Client: Which surface does this minibinder cover on its target, a bacterial HxlR-family transcriptional regulator?

The target sequence is: MTKKDKSAYCPVDYAFQRIGGKYKGRILWYLKDGIMRYGELKRIVEGITPKMLTQTLRELESDELIRRKVYKEVPPRVEYRLSETGKELVPFIDQMRIWGEKQMALD

The starting binder is: SKAAFEAAEEDFEARFQELSDKIKALEKAGLTEENIKKIREYERQEDELHVDYLEIEEKFLKEEAKKKKKKKKGKKNN

Predicted complex (target, then binder):
């Protein structure tokens, strides 16, 4: 069981508590190009369940890395986007992608 | 209750999967004008289902918070 350690002194631990796991970095990466709807995220993040997606989105929102906007039209529309803080992570995730491509080429 | 909420989660998960499967099937069948219209309608249904799920979850979390407050007040009165 993983939970955030508020007494941690390590900035690396702090960062991974907020962006670690199977889905958070991937969701942030897919949101780099703009707004996405819930169903779009569900389909692009292969294998994720609605329960896990909703939980992951709530955690990212709680950490102020994404924003949820609910449009009160009929039927309602829900959009997700990166916050300004979330956008700051995109260059780091891109470097991870580059490293990953190198490793995959060696496999 | 917690059990009722968990049952609702399973129902929403199944309904989300059904809609997703229908969209994938239409994409595989070809993006004709008719199929694109159907996909857009299923996407609309996904958003509606998502909002319904968020509302049920919010009500459940509020009820759990109320139960914690009543337990604290009841202990004070005892």
């Amino acid at each position: 069981m993983t939970k955030k350690d508020k007494s941690a002194y390590c900035p690396v631990d702090y960062a991974f508590q907020r962006i670690g796991g199977k889905y958070k970095g991937r969701i942030l990466w897919y949101l780099k190009d703009g707004i996405m709807r819930y169903g779009e995220l569900k389909r692009i993040v292969e294998g994720i369940t609605p329960k896990m997606l909703t939980q992951t989105l709530r955690e990212l929102e709680s950490d102020e890395l994404i924003r949820r906007k609910v449009y009160k039209e009929v039927p309602p529309r829900v959009e997700y986007r990166l916050s300004e803080t979330g956008k700051e992570l995109v260059p780091f995730i891109d470097q991870m992608r580059i490293w990953g491509e190198k490793q995959m080429a060696l496999d | 209750s917690k059990a009722a909420f968990e049952a609702a989660e399973e129902d929403f998960e199944a309904r989300f999967q059904e809609l997703s499967d229908k969209i994938k099937a239409l994409e595989k069948a070809g993006l004709t004008e008719e199929n694109i219209k159907k996909i857009r309608e299923y996407e609309r249904q996904e958003d509606e289902l998502h909002v319904d799920y968020l509302e049920i979850e919010e009500k459940f979390l509020k009820e759990e918070a109320k139960k914690k407050k009543k337990k604290k007040k009841g202990k004070k009165n005892n």

Consultant: Its two helices lie across target helices, strands and a proline-containing loop, where basic side chains mingle with nonpolar ones. All structures and outcomes here come from a structural model, so they are plausible predictions that no measurement has confirmed.

Client: What do E13A in binder helix 1 and V51F in helix 2 do?

Consultant: The design ranks higher and becomes the current lead. V51 meets only target P76, whereas the phenyl ring also reaches V70, K72 and V78. A13 largely gives up the glutamate's contact with target T49 and P50. Broader nonpolar contact probably helps, though neither mutation is isolated.

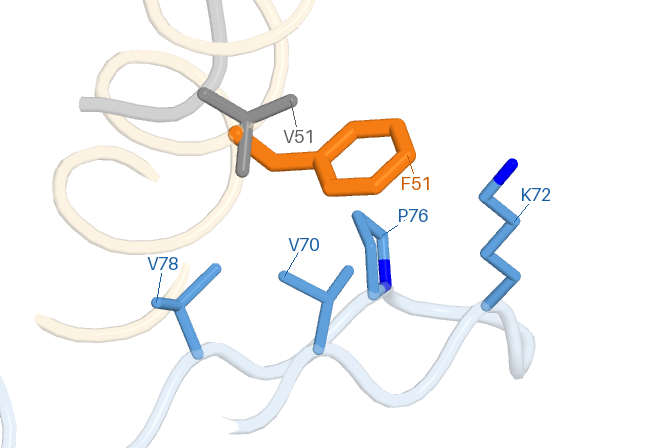
V51F beside target V70, K72, P76 and V78, with the old side chain gray, the new one orange and target residues blue. Each close-up shows one of several predicted models, with close polar atoms joined by dashes; the text counts only contacts that most of the models share.

Client: What about F12P in helix 1 with E46S in helix 2?

Consultant: This is a far poorer predicted binder, with no reliable placement on the target. In the current lead, F12 rests against target Y38 and binder E46 pairs with target R43. Both ring and charge disappear, and proline may also distort the helix.

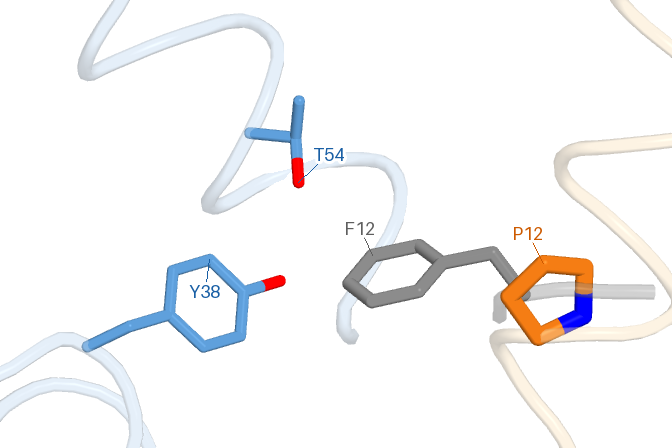
F12P with target Y38 and T54.

Client: And K24D in helix 1 with F51Y?

Consultant: It ranks about level, so the current lead stays. D24 touches target R43 as lysine does. Y51 keeps target V70, P76 and V78 but misses K72, suggesting that either ring suits this patch.

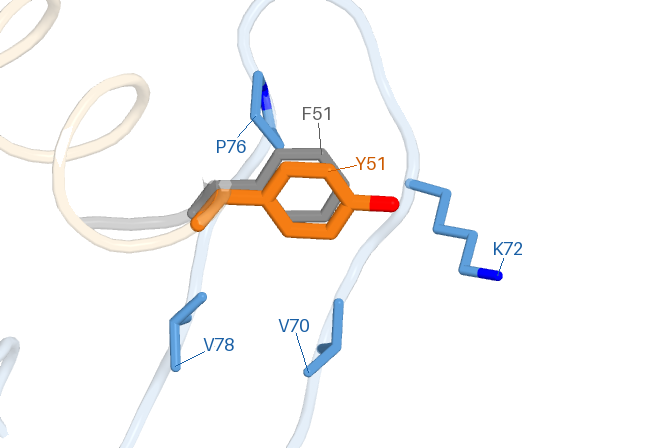
F51Y among target V70, K72, P76 and V78.

Client: How do F12Y and E46D fare?

Consultant: They rank far lower. Y12 loses the contact with target Y38, and the shorter D46 trades a salt bridge to target R43 for a hydrogen bond to the backbone of target G39. Even conservative mutations can change what a side chain reaches.

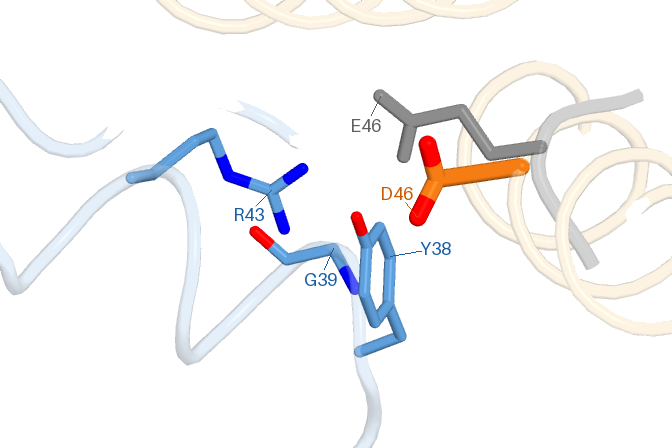
E46D near target Y38, G39 and R43.

Client: What happens with S20N in helix 1 and H50Q in helix 2?

Consultant: The result is a much poorer predicted binder. N20 hydrogen-bonds to target R43, which serine only grazes. Q50 keeps the histidine's contacts with target Y38 and V78 and its hydrogen bond to target Y80, but no longer lies against that ring. These small changes hardly explain the drop.

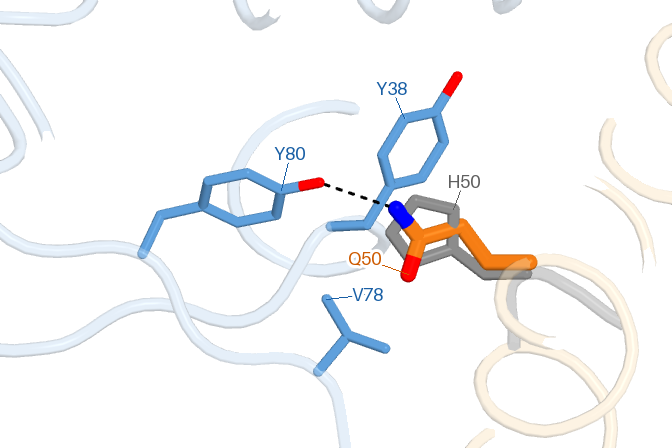
H50Q beside target Y38, V78 and Y80.

Client: And F16K in helix 1 with L54F in helix 2?

Consultant: That design ranks far lower, and its position on the target is uncertain. In the current lead, F16 meets target Y38, G39 and K42, while L54 meets target R68 and V78. Lysine could be repelled by target K42, and phenylalanine may fit the leucine's space badly.

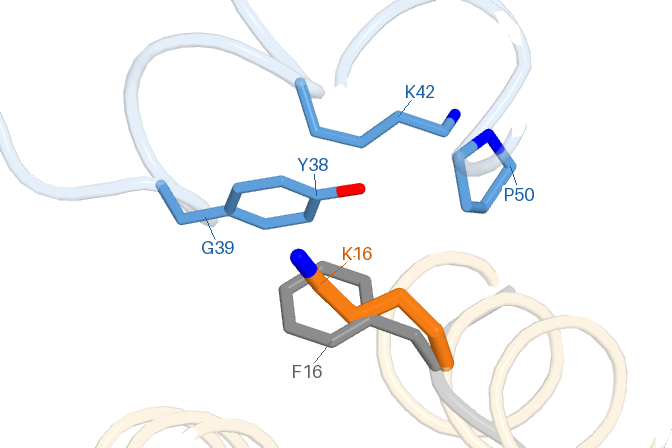
F16K, with the variant laid onto the earlier design's pose, near target Y38, G39, K42 and P50.

Client: What of F12M with E57D in helix 2?

Consultant: Predicted binding is far poorer. D57 preserves the salt bridge to target R58, but M12 finds no lasting partner in place of target Y38, and binder F16 loses target G39 and K42. A flexible chain may be a poor substitute for the flat ring.

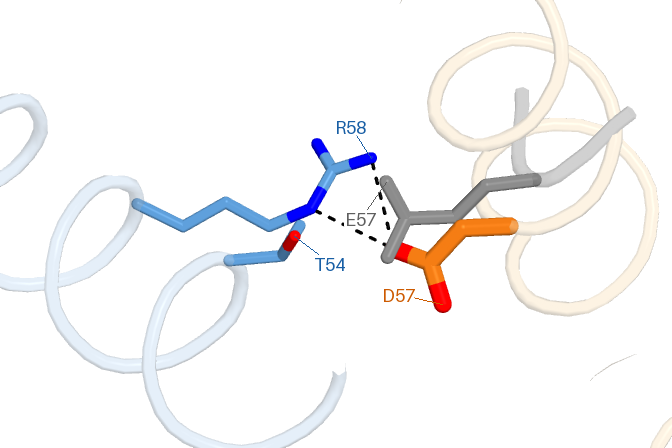
E57D, with the old binder laid onto the new pose, beside target T54 and R58.

Client: Suppose E57D comes with L54R?

Consultant: The pair ranks lower. D57 again pairs with target R58. R54 loses target V78 and, despite a salt bridge to target E61, brings positive charge close to target R58 and R68, a likely penalty.

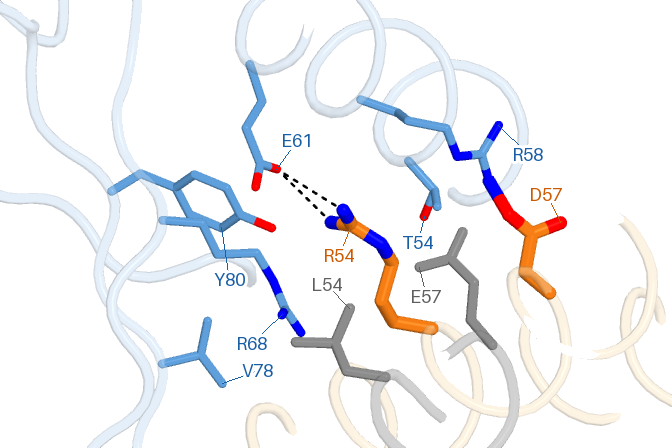
L54R and E57D with target R58, E61, R68 and V78.

Client: How about H50Q with Y53F, a helical turn along?

Consultant: The ranking is essentially unchanged, and neither mutation is kept. Q50 still hydrogen-bonds to target Y80, and F53, like the tyrosine, only brushes target T54. Since glutamine is tolerated here, S20N becomes the likelier cause of the earlier drop involving H50Q.

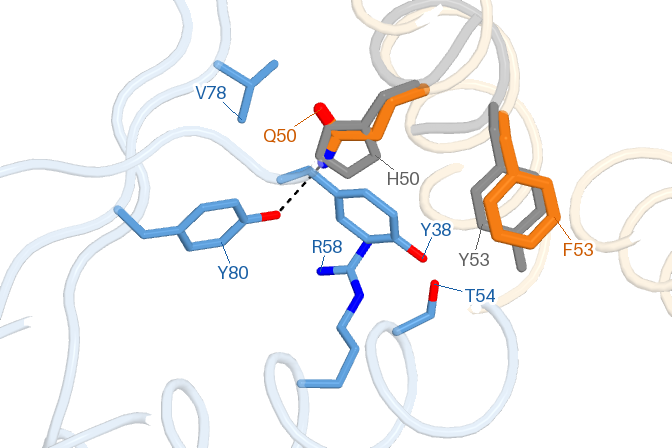
H50Q and Y53F with target Y38, T54, V78 and Y80.

Client: What do K24E and, in helix 2, D47F give?

Consultant: A far poorer predicted binder, for which no dependable complex emerges. In the current lead, K24 lies against target R43 and D47 forms a salt bridge with target R37. Phenylalanine cannot supply that pairing, although the charge reversal at 24 may contribute too.

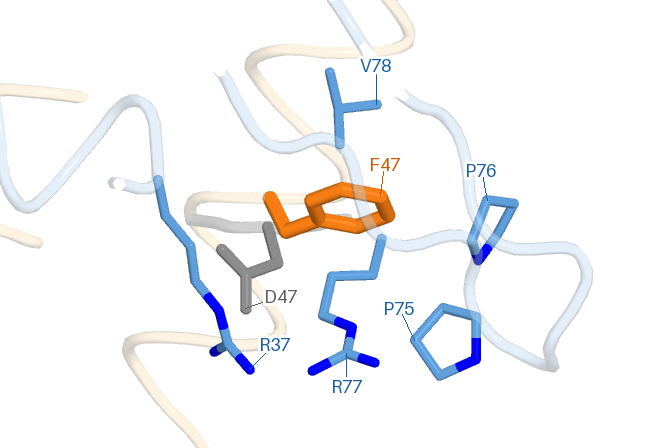
D47F near target R37, P75, P76, R77 and V78.

Client: And F16Q with L54E?

Consultant: This one ranks much lower. Q16 keeps target Y38 but exchanges G39 and K42 for P50. E54 forms a salt bridge with target R68, yet both it and binder H50 lose target V78. The new charge pair may not repay the lost nonpolar contact.

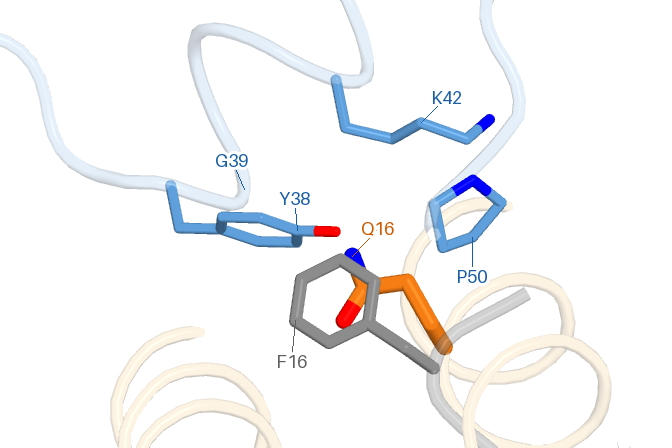
F16Q beside target Y38, G39, K42 and P50.

Client: Where does L54F with E57L land?

Consultant: Lower than the current lead. F54 retains target R68 but loses V78, while L57 gives up the salt bridge to target R58 and merely skims the surface. Either loss could matter.

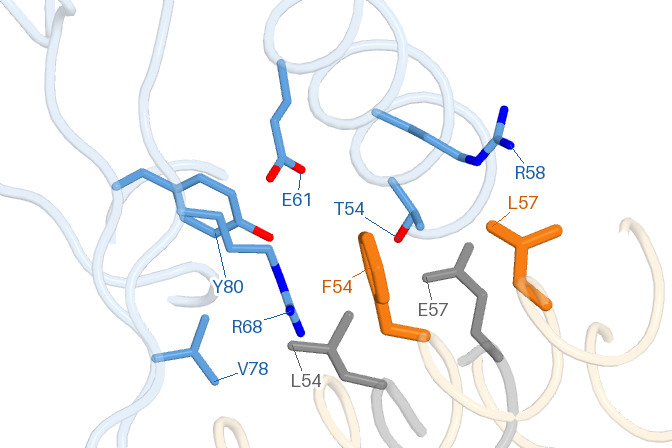
L54F and E57L with target T54, R58, R68 and V78.

Client: What about F16A with F60Y in helix 2?

Consultant: It is a better predicted binder, and both mutations join the current lead. A16 sits against target P50 instead of Y38, G39 and K42, and binder D47 gains packing against target R37. Position 60 has no persistent target contact with either ring. The smaller alanine may let the binder settle differently, but the credit cannot be assigned.

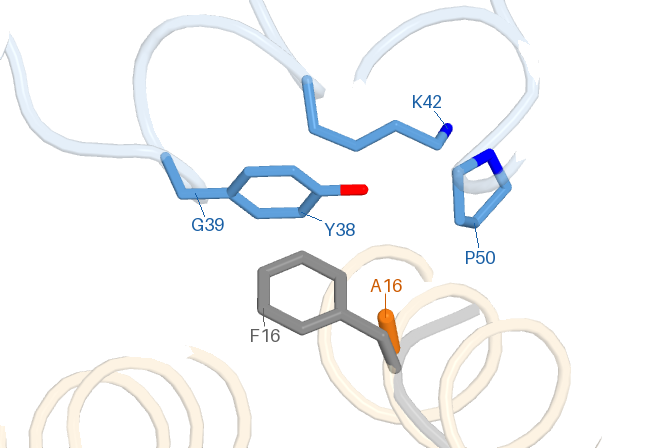
F16A near target Y38, G39, K42 and P50.

Client: And E9D in helix 1 with R44Y in helix 2?

Consultant: Together they rank far lower. D9 turns a packing contact with target K51 into a salt bridge, while binder E10 loses its own bridge to that lysine. Y44 rests on target P75 as arginine does. The contacts leave so large a fall unexplained.

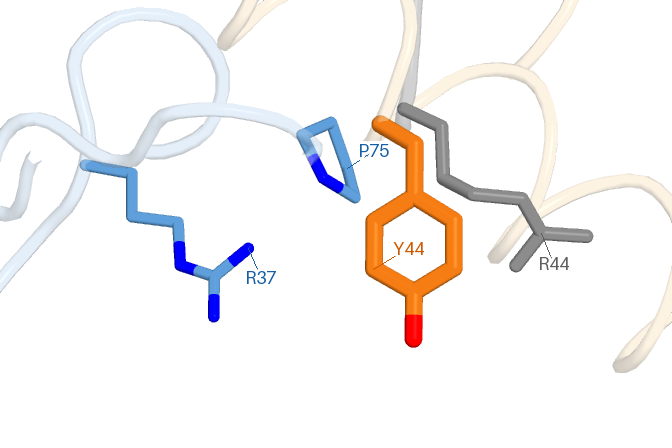
R44Y with target R37 and P75.

Client: How does E27M in helix 1 do with H50Y?

Consultant: This design ranks higher and takes over as the current lead. Y50 keeps target Y38, V78 and the hydrogen bond to Y80, and adds packing against Y80. M27 grazes target R43, where glutamate has no steady partner, and binder E46 gains target G39. The larger ring plausibly fills the site better, though M27 may contribute.

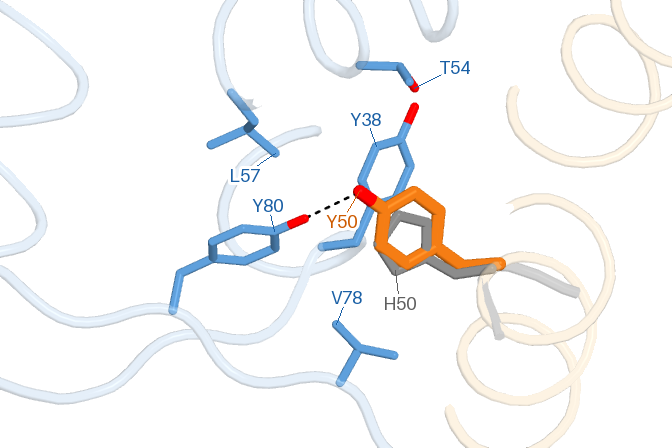
H50Y among target Y38, V78 and Y80.

Client: What about Q17I in helix 1 with Y50I?

Consultant: They make a poorer predicted binder and are not kept. I17 still touches target P50, and I50 target Y38 and V78. However, isoleucine cannot make the hydrogen bonds to target K42 and Y80, and the packing against Y80 also goes, which probably accounts for the decline.

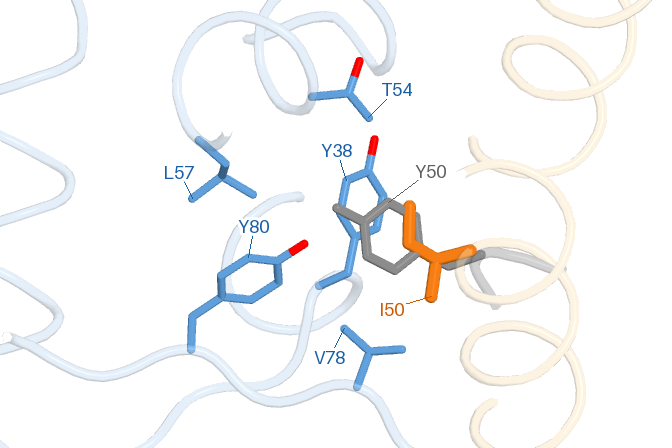
Y50I among target Y38, V78 and Y80.

Client: Which design is best overall?

Consultant: The one carrying E13A, F16A, E27M, H50Y, V51F and F60Y. It ranks far higher than the start, and its interface is predicted with confidence.

Its sequence is: SKAAFEAAEEDFAARAQELSDKIKALMKAGLTEENIKKIREYERQEDELYFDYLEIEEKYLKEEAKKKKKKKKGKKNN

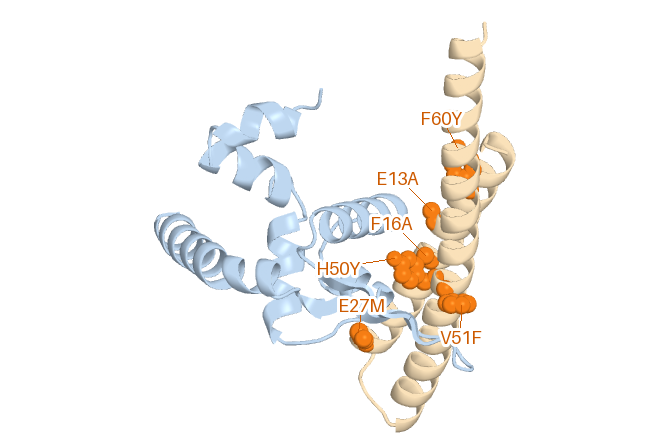
The whole final complex, with the target pale blue, the binder pale orange and side chains that differ from the start as orange spheres.

Client: So what does this target want from a binder?

Consultant: The predictions favor an aromatic and nonpolar center, though paired mutations make each preference an inference. That means phenylalanine or tyrosine at binder position 51 for target V70, P76 and V78, and tyrosine at 50 to both pack against and hydrogen-bond to target Y80. Binder F12 covers target Y38, and binder L54 spans target R68 and V78. Beside target P50, a small alanine suits position 16, while glutamine at 17 adds a hydrogen bond to target K42.

Around that center, they favor acids facing the target's arginines: binder E43 and E46 for R43, binder D47 for R37, and binder E57 for R58. Binder K24 complements the target's own E46.

They disfavor removing the acids at 46, 47 or 57, shortening binder E46, replacing F12 or L54, placing lysine or glutamine at 16, and probably asparagine at 20. Adding a salt bridge is not enough by itself, as several designs gain one and still rank lower.